# Fitting a nanobody to a charged helical face of EsxM

A helical surface that mixes acidic, basic and nonpolar side chains poses a demanding problem in recognition. A partner must cover the nonpolar groups without stranding the charges beside them, and each hydrogen bond it makes has to repay the loss of one to water. The surface considered here belongs to the bacterial ESAT-6-like protein EsxM, and the partner is a nanobody (VHH) of 119 residues. Nothing has been assayed: all structures and effects on binding are computed predictions.

Target sequence: MASRFMTDPHAMRDMAGRFEVHAQTVEDEARRMWASAQNISGAGWSGQAEATSLDTMTQMNQAFRNIVNMLHGVRDGLVRDANNYEQQEQASQQILSS

Starting nanobody: QVQLVESGGGLVQAGGTLKLSCAASGSISSITSMAWYRQAPGKQRELVASITSRGGAIYADSVKGRFTISKDNAENTLYLRMNSLKPEDTAVYYCKANDMGERGIYDYWGQGTQVTVSS

A model of the two together, with the target as the first chain:
Amino acid sequence: MASRFMTDPHAMRDMAGRFEVHAQTVEDEARRMWASAQNISGAGWSGQAEATSLDTMTQMNQAFRNIVNMLHGVRDGLVRDANNYEQQEQASQQILSS
Amino acid sequence: QVQLVESGGGLVQAGGTLKLSCAASGSISSITSMAWYRQAPGKQRELVASITSRGGAIYADSVKGRFTISKDNAENTLYLRMNSLKPEDTAVYYCKANDMGERGIYDYWGQGTQVTVSS
Repeated sequence: MASRFMTDPHAMRDMAGRFEVHAQTVEDEARRMWASAQNISGAGWSGQAEATSLDTMTQMNQAFRNIVNMLHGVRDGLVRDANNYEQQEQASQQILSS
Repeated sequence: QVQLVESGGGLVQAGGTLKLSCAASGSISSITSMAWYRQAPGKQRELVASITSRGGAIYADSVKGRFTISKDNAENTLYLRMNSLKPEDTAVYYCKANDMGERGIYDYWGQGTQVTVSS
């Protein structure tokens, strides 16, 4: 029963779509955080405090990028798995029909 | 710093085919994904299809089986091949790029290209 879900290409593609929504959500939140950080910087951060804040924001941006890349990796894997199962199903039908 | 230029829209009869293009230029090294969105009059902008740099494609249910997204990495051009067009596909189509750079996180949008499908 459990493996039936993972051998259903339609279900795999639906799950990939859900991971795409998650990736878009993370991208949107990261963009909003960056916009907020720019507003704070425009309020007059300077010197050593500004340099530390920019380093921290760079690390946060990289972390968000890593999360989005992982979510994209999951969605891309599900799409690839769905394609592979469709090809396997077509090959099995041809064998049975021949 | 990313510029997106759409082309290929126009008027087409139902059942017809169009191919949209989106040329990307500028500082594109930190783009994580590109997508096509569309907006019909009086409706919210909606996702049509998305593609990552690794080539995985996701489609809205309303266009699955009819539309194909692809990207030419050598020319940095995003495509949307639209087959079996229906009047409900009538909308302005927008190219979007998600840029997640270390020194800035932005989204970029093209100006849009009109697709009109007549009965």

Numbering runs sequentially along each chain and follows no antibody scheme. In the starting model, the binder's CDR2 lies near target residues E20, H72, R75 and D76, while CDR3 reaches across the target's E27, R31, W34, N61, F64, R65 and V68. Each mutant is made from, and compared with, the best design so far, called the incumbent.

## N98F

Binder N98, in CDR3, rests against target E27 and hydrogen-bonds to it. In the N98F mutant, predicted recognition of the target is poorer than in the starting design, which remains the incumbent.

No reliable bound arrangement emerges. A phenyl ring cannot replace the amide's hydrogen bond, and in this background it apparently offers too little in exchange.

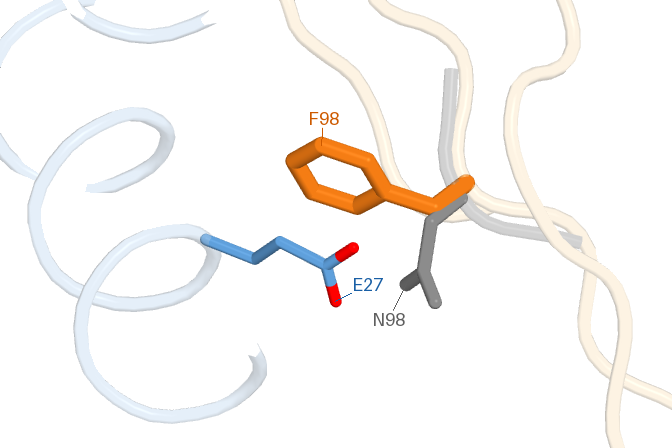
N98F is shown beside target E27, with the old side chain gray, the new one orange and target residues blue. In every panel, a dashed line is a polar contact in that particular model; the text follows the consensus of the predictions, so the two can differ.

## I51V/T52E/A57L

In the binder's CDR2, T52 lies against target H72 and R75 and hydrogen-bonds to D76. Binder I51 only grazes target R75, and A57 grazes R75 and V79. Together, I51V/T52E/A57L yield a much looser predicted binder and are discarded.

The model cannot place this mutant with confidence. Glutamate at position 52 would bring a negative charge toward target D76, a plausible source of repulsion, but its effect cannot be separated from those of the other substitutions.

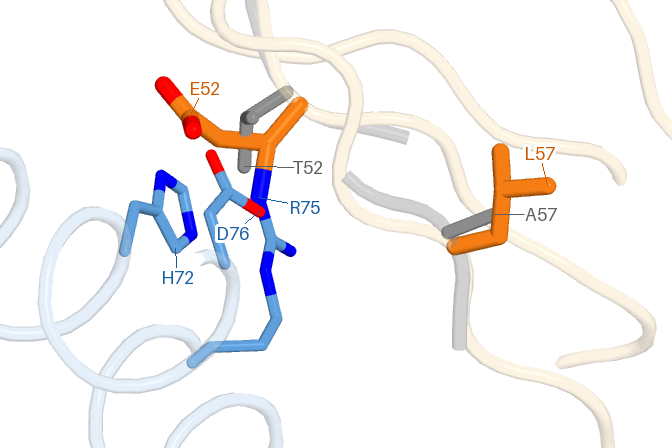
T52E and A57L are shown with target H72, R75 and D76.

## M100F

The side chain of binder M100, in CDR3, sits among target E27, F64, R65 and V68, and its backbone hydrogen-bonds to R65. Calculations indicate that M100F favors complex formation, and the mutant becomes the incumbent.

F100 keeps those contacts and also reaches target A30. A broad, rigid ring probably fills this largely nonpolar patch better than a flexible thioether. Elsewhere, binder G101 gains a backbone hydrogen bond to target N61, I105 meets E27, and S50 switches its hydrogen bond from E20 to R75. Binder T32 loses its bond to target E27, and N98 keeps its own but no longer nestles against that residue.

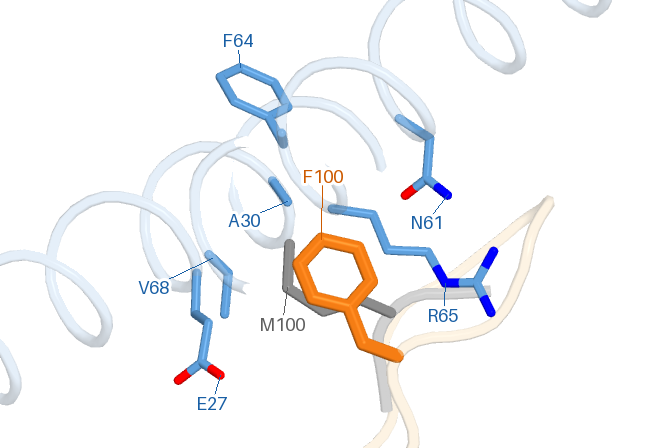
M100F is shown with target E27, A30, N61, F64, R65 and V68.

## I58L/E102D/G104E

Binder I58, in CDR2, leans on target A16 and R75. In CDR3, the backbone of E102 hydrogen-bonds to target N61, while G104 brushes W34 and N61. The I58L/E102D/G104E mutant is predicted to recognize the target far more poorly than the incumbent and is dropped.

Its position on the target is unresolved. Replacing a glycine may restrict the loop, and the other substitutions alter side-chain shape and reach, but none can be singled out.

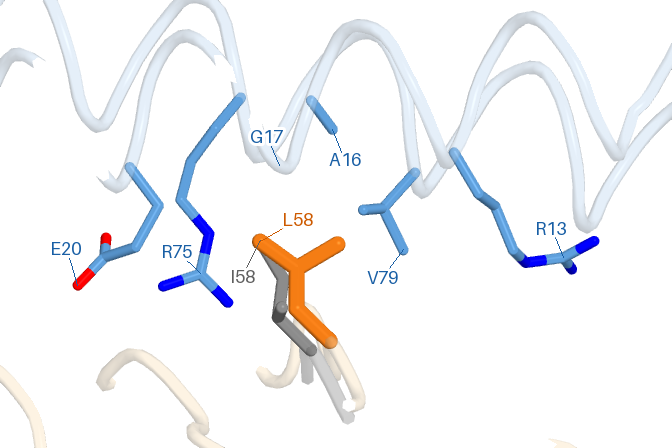
I58L is shown with target R13, A16, G17, E20, R75 and V79.

## G56R

Binder G56, in CDR2, makes a backbone hydrogen bond to target R75. Applied to the incumbent, G56R yields a much looser binder in the prediction and is not kept.

No dependable complex is found. In the existing arrangement, arginine would add bulk and positive charge close to target R75, which may outweigh any attraction to nearby D76.

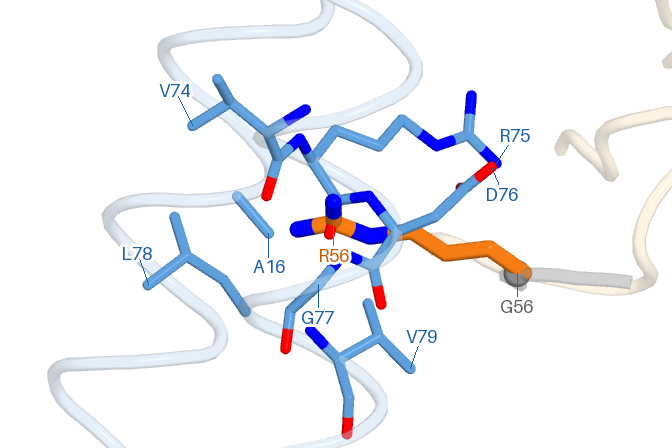
G56R, with the mutant laid onto the earlier design's pose, is shown with target A16, V74, R75, D76, G77, L78 and V79.

## S33R

Binder S33, in CDR1, makes only glancing contact with target H72. The calculations indicate that S33R disfavors complex formation, so the incumbent stands.

The mutant has no well-defined bound position. Acidic target residues lie nearby, but the long side chain may lack room to use them with the rest of the binder unchanged.

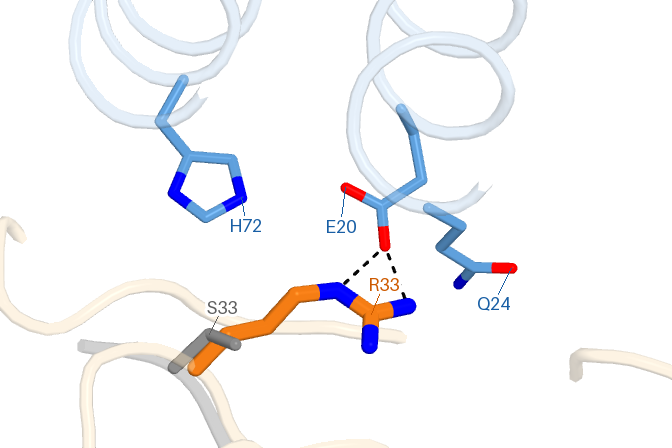
S33R is shown with target E20, Q24 and H72.

## K96T/F100V/D107S

Within CDR3, binder K96 sits near the like charge of target R31, whereas D107 forms a salt bridge with it. F100 occupies the patch around target A30, F64 and V68. In the K96T/F100V/D107S mutant, modelled recognition is far poorer than in the incumbent, and the set is rejected.

The complex cannot be modelled with confidence. Any relief from removing the lysine is presumably outweighed by the lost salt bridge, the smaller side chain at position 100, or both.

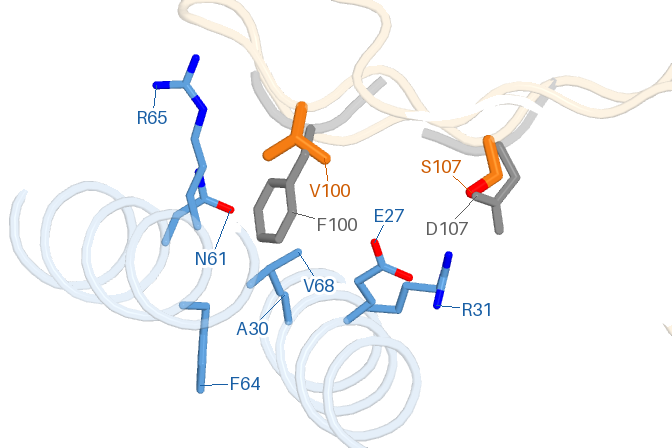
F100V and D107S, with the mutant laid onto the earlier design's pose, are shown with target E27, A30, R31, N61, F64, R65 and V68.

## G56A

This substitution adds just a methyl group to binder G56, whose backbone bonds to target R75. G56A is computed to give a much looser binder and is set aside.

Again the placement is uncertain. Since alanine is neutral, charge alone cannot explain the sensitivity of this position. The present arrangement may depend on glycine's small size or conformational freedom.

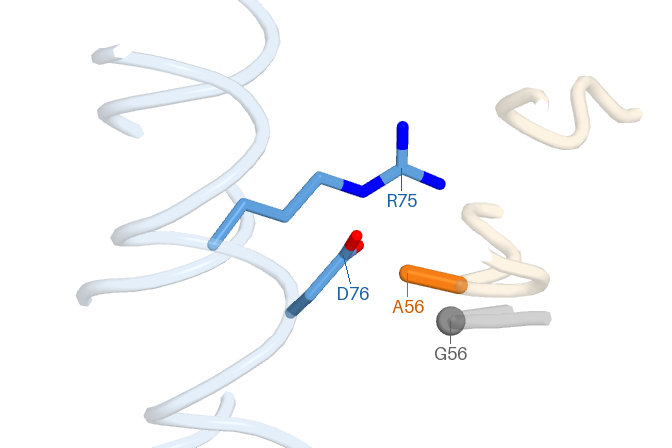
G56A is shown with target R75 and D76.

## N98F, repeated

The incumbent now carries F100, and binder N98 holds target E27 by a hydrogen bond alone. Here the calculations indicate that N98F favors complex formation, and the M100F/N98F design becomes the incumbent.

F98 lies against target E27, which binder F100 and I105 relinquish, and I105 gains contact with W34. The loop's backbone bonds also shift: G101 gains one to target R65, and G104 replaces E102 in bonding to N61. The two N98F mutants differ only at position 100, so the ring at 98 seems useful only once F100 has reseated the loop.

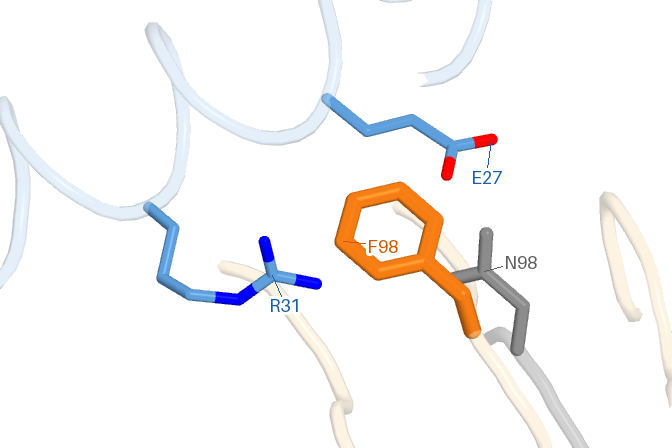
N98F is shown with target E27 and R31.

## I58V

Binder I58 still rests on target A16 and R75, and valine shortens it by one carbon. In the I58V mutant, predicted recognition is poorer than in the incumbent, which is retained.

V58 keeps both contacts and adds target E20. In CDR3, binder G101 loses its backbone bond to target R65, and the bond to N61 passes from G104 back to E102. The local contacts do not explain the decline, although the distant changes suggest that the two loops settle interdependently.

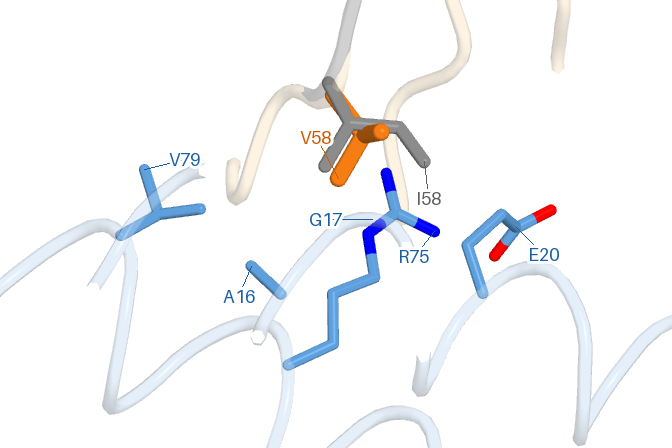
I58V is shown with target A16, G17, E20, R75 and V79.

## S50T/G101Q/G104Y

Binder S50, in CDR2, hydrogen-bonds to target R75. The backbone of binder G101 bonds to target N61 and R65, and that of G104 to N61. S50T/G101Q/G104Y yields a far looser predicted binder and goes no further.

No trustworthy structure of the complex results. Large side chains in place of both glycines could keep the loop from approaching the helix, though S50T may also contribute.

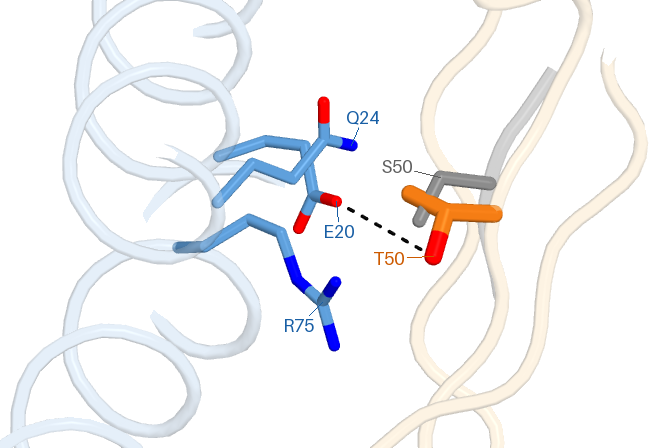
S50T is shown with target E20, Q24 and R75.

## G56R, repeated

With both phenylalanines in place, binder G56 retains its backbone bond to target R75. The calculations indicate that G56R strongly disfavors complex formation, and the incumbent is unchanged.

The model settles on no convincing placement. The changes in CDR3 apparently do not make room for this arginine in CDR2.

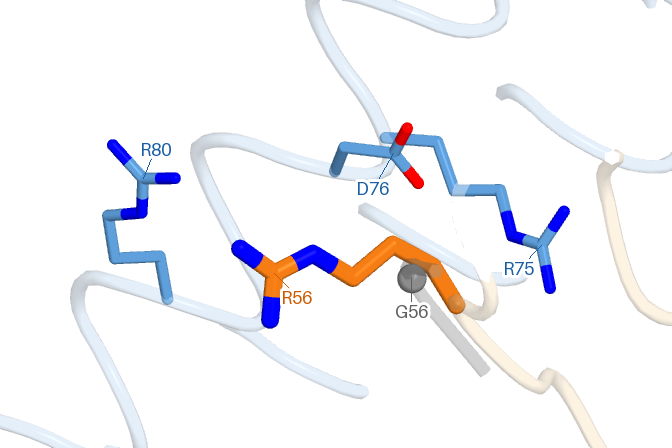
G56R is shown with target R75, D76 and R80.

## S33R, repeated

Binder S33 now lightly touches target E27 as well as H72. In this S33R mutant, recognition is predicted to be far poorer than in the incumbent, and it is not adopted.

The bound geometry is again indeterminate. Proximity to a carboxylate seems insufficient for this arginine when it is introduced alone.

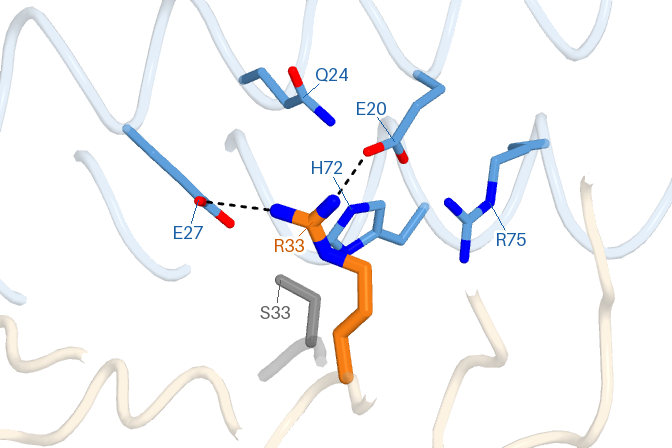
S33R is shown with target E20, Q24, E27, H72 and R75.

## E102Q

Binder E102 skims target T58, N61 and R65. Exchanging its carboxylate for an amide, E102Q yields a much looser binder in the model and is discarded.

There is no credible pose to inspect, and such light contacts do not account for so large an effect. A longer-range attraction between the glutamate and target R65 is one possibility.

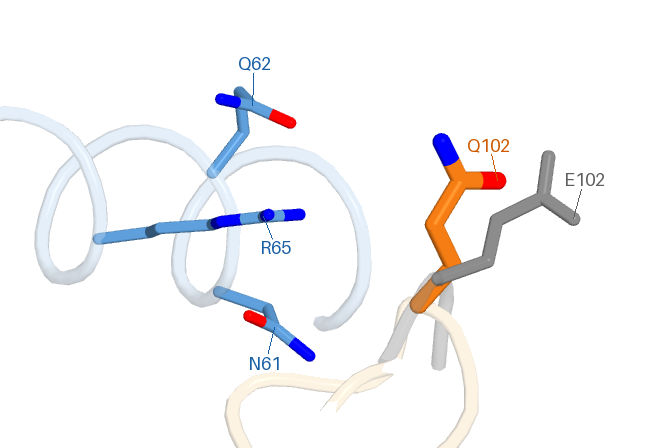
E102Q is shown with target N61, Q62 and R65.

## R103D

Binder R103 lies at the margin of the interface, in faint contact with target W34, L54 and T58. The calculations indicate that the charge reversal R103D disfavors complex formation, so the incumbent stays.

D103 remains peripheral, near target W34, T58 and N61, while binder G101 loses its backbone bond to R65. The cost may come from a disturbed loop more than from any direct contact.

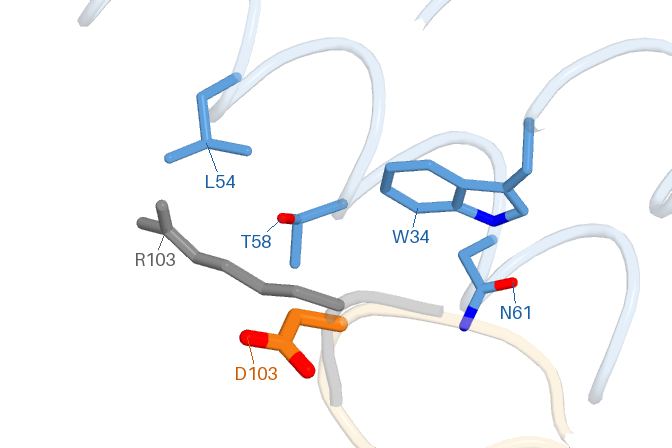
R103D is shown with target W34, L54, T58 and N61.

## S33R/G56R/A57T

Binder S33 grazes target E27 and H72, G56 bonds through its backbone to R75, and A57 just reaches R75 and V79. In the S33R/G56R/A57T mutant, predicted recognition is improved over the incumbent, which it replaces.

The nanobody shifts on the target. Binder R33 forms salt bridges with target E20 and E27 and lies along Q24, hydrogen-bonding to it. Binder R56 rests against target E20, H72 and R75, hydrogen-bonds to H72 and forms a salt bridge with D76, despite the like charge of R75. T57 has only slight contact with target E20.

Binder S50 moves its hydrogen bond from target R75 to Q24, I58 gains V21 and Q24, and T52 gives up H72 and D76. Each arginine is unfavorable alone, so the shift probably lets them reach the acidic groups together. Whether A57T is needed is untested.

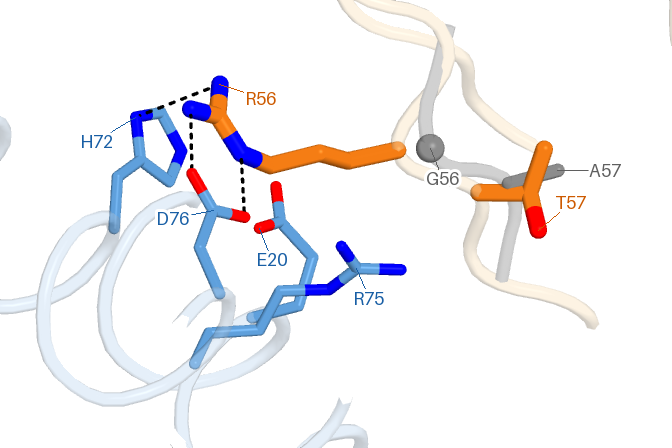
G56R and A57T, with the old binder laid onto the new pose, are shown with target E20, H72, R75 and D76.

## The resulting design

The best design overall carries S33R/G56R/A57T/N98F/M100F. It is predicted to bind far better than the starting nanobody, though its modelled interface is only moderately certain.

Final nanobody: QVQLVESGGGLVQAGGTLKLSCAASGSISSITRMAWYRQAPGKQRELVASITSRGRTIYADSVKGRFTISKDNAENTLYLRMNSLKPEDTAVYYCKAFDFGERGIYDYWGQGTQVTVSS

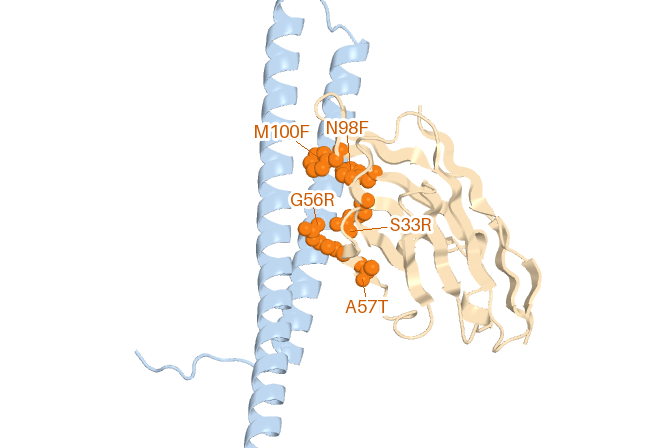
The whole final complex is shown with the target pale blue, the binder pale orange and the side chains that differ from the start as orange spheres.

## What this target asks of a binder

The predictions favor an aromatic side chain at binder position 100, covering target A30, F64 and V68, and then a second at 98 against E27. Nonpolar I105 extends this cover toward target W34. In the final model, binder K96 pairs with target D28 and D107 lies against R31. The CDR3 tip, whose backbone bonds to target N61, fares best as G101, E102, R103 and G104, although the glycines are tested only in combinations.

Across the polar part of the site, the predictions favor arginine at binder positions 33 and 56, introduced together and alongside T57, to engage target E20, E27 and D76. Serine at 50 supplies a hydrogen bond to target Q24, and isoleucine is preferred to valine at 58.

The calculations argue against adding either arginine alone, placing alanine at 56, neutralizing E102 or reversing the charge of R103. On this surface, the predicted value of a side chain depends on how its neighbors seat the binder.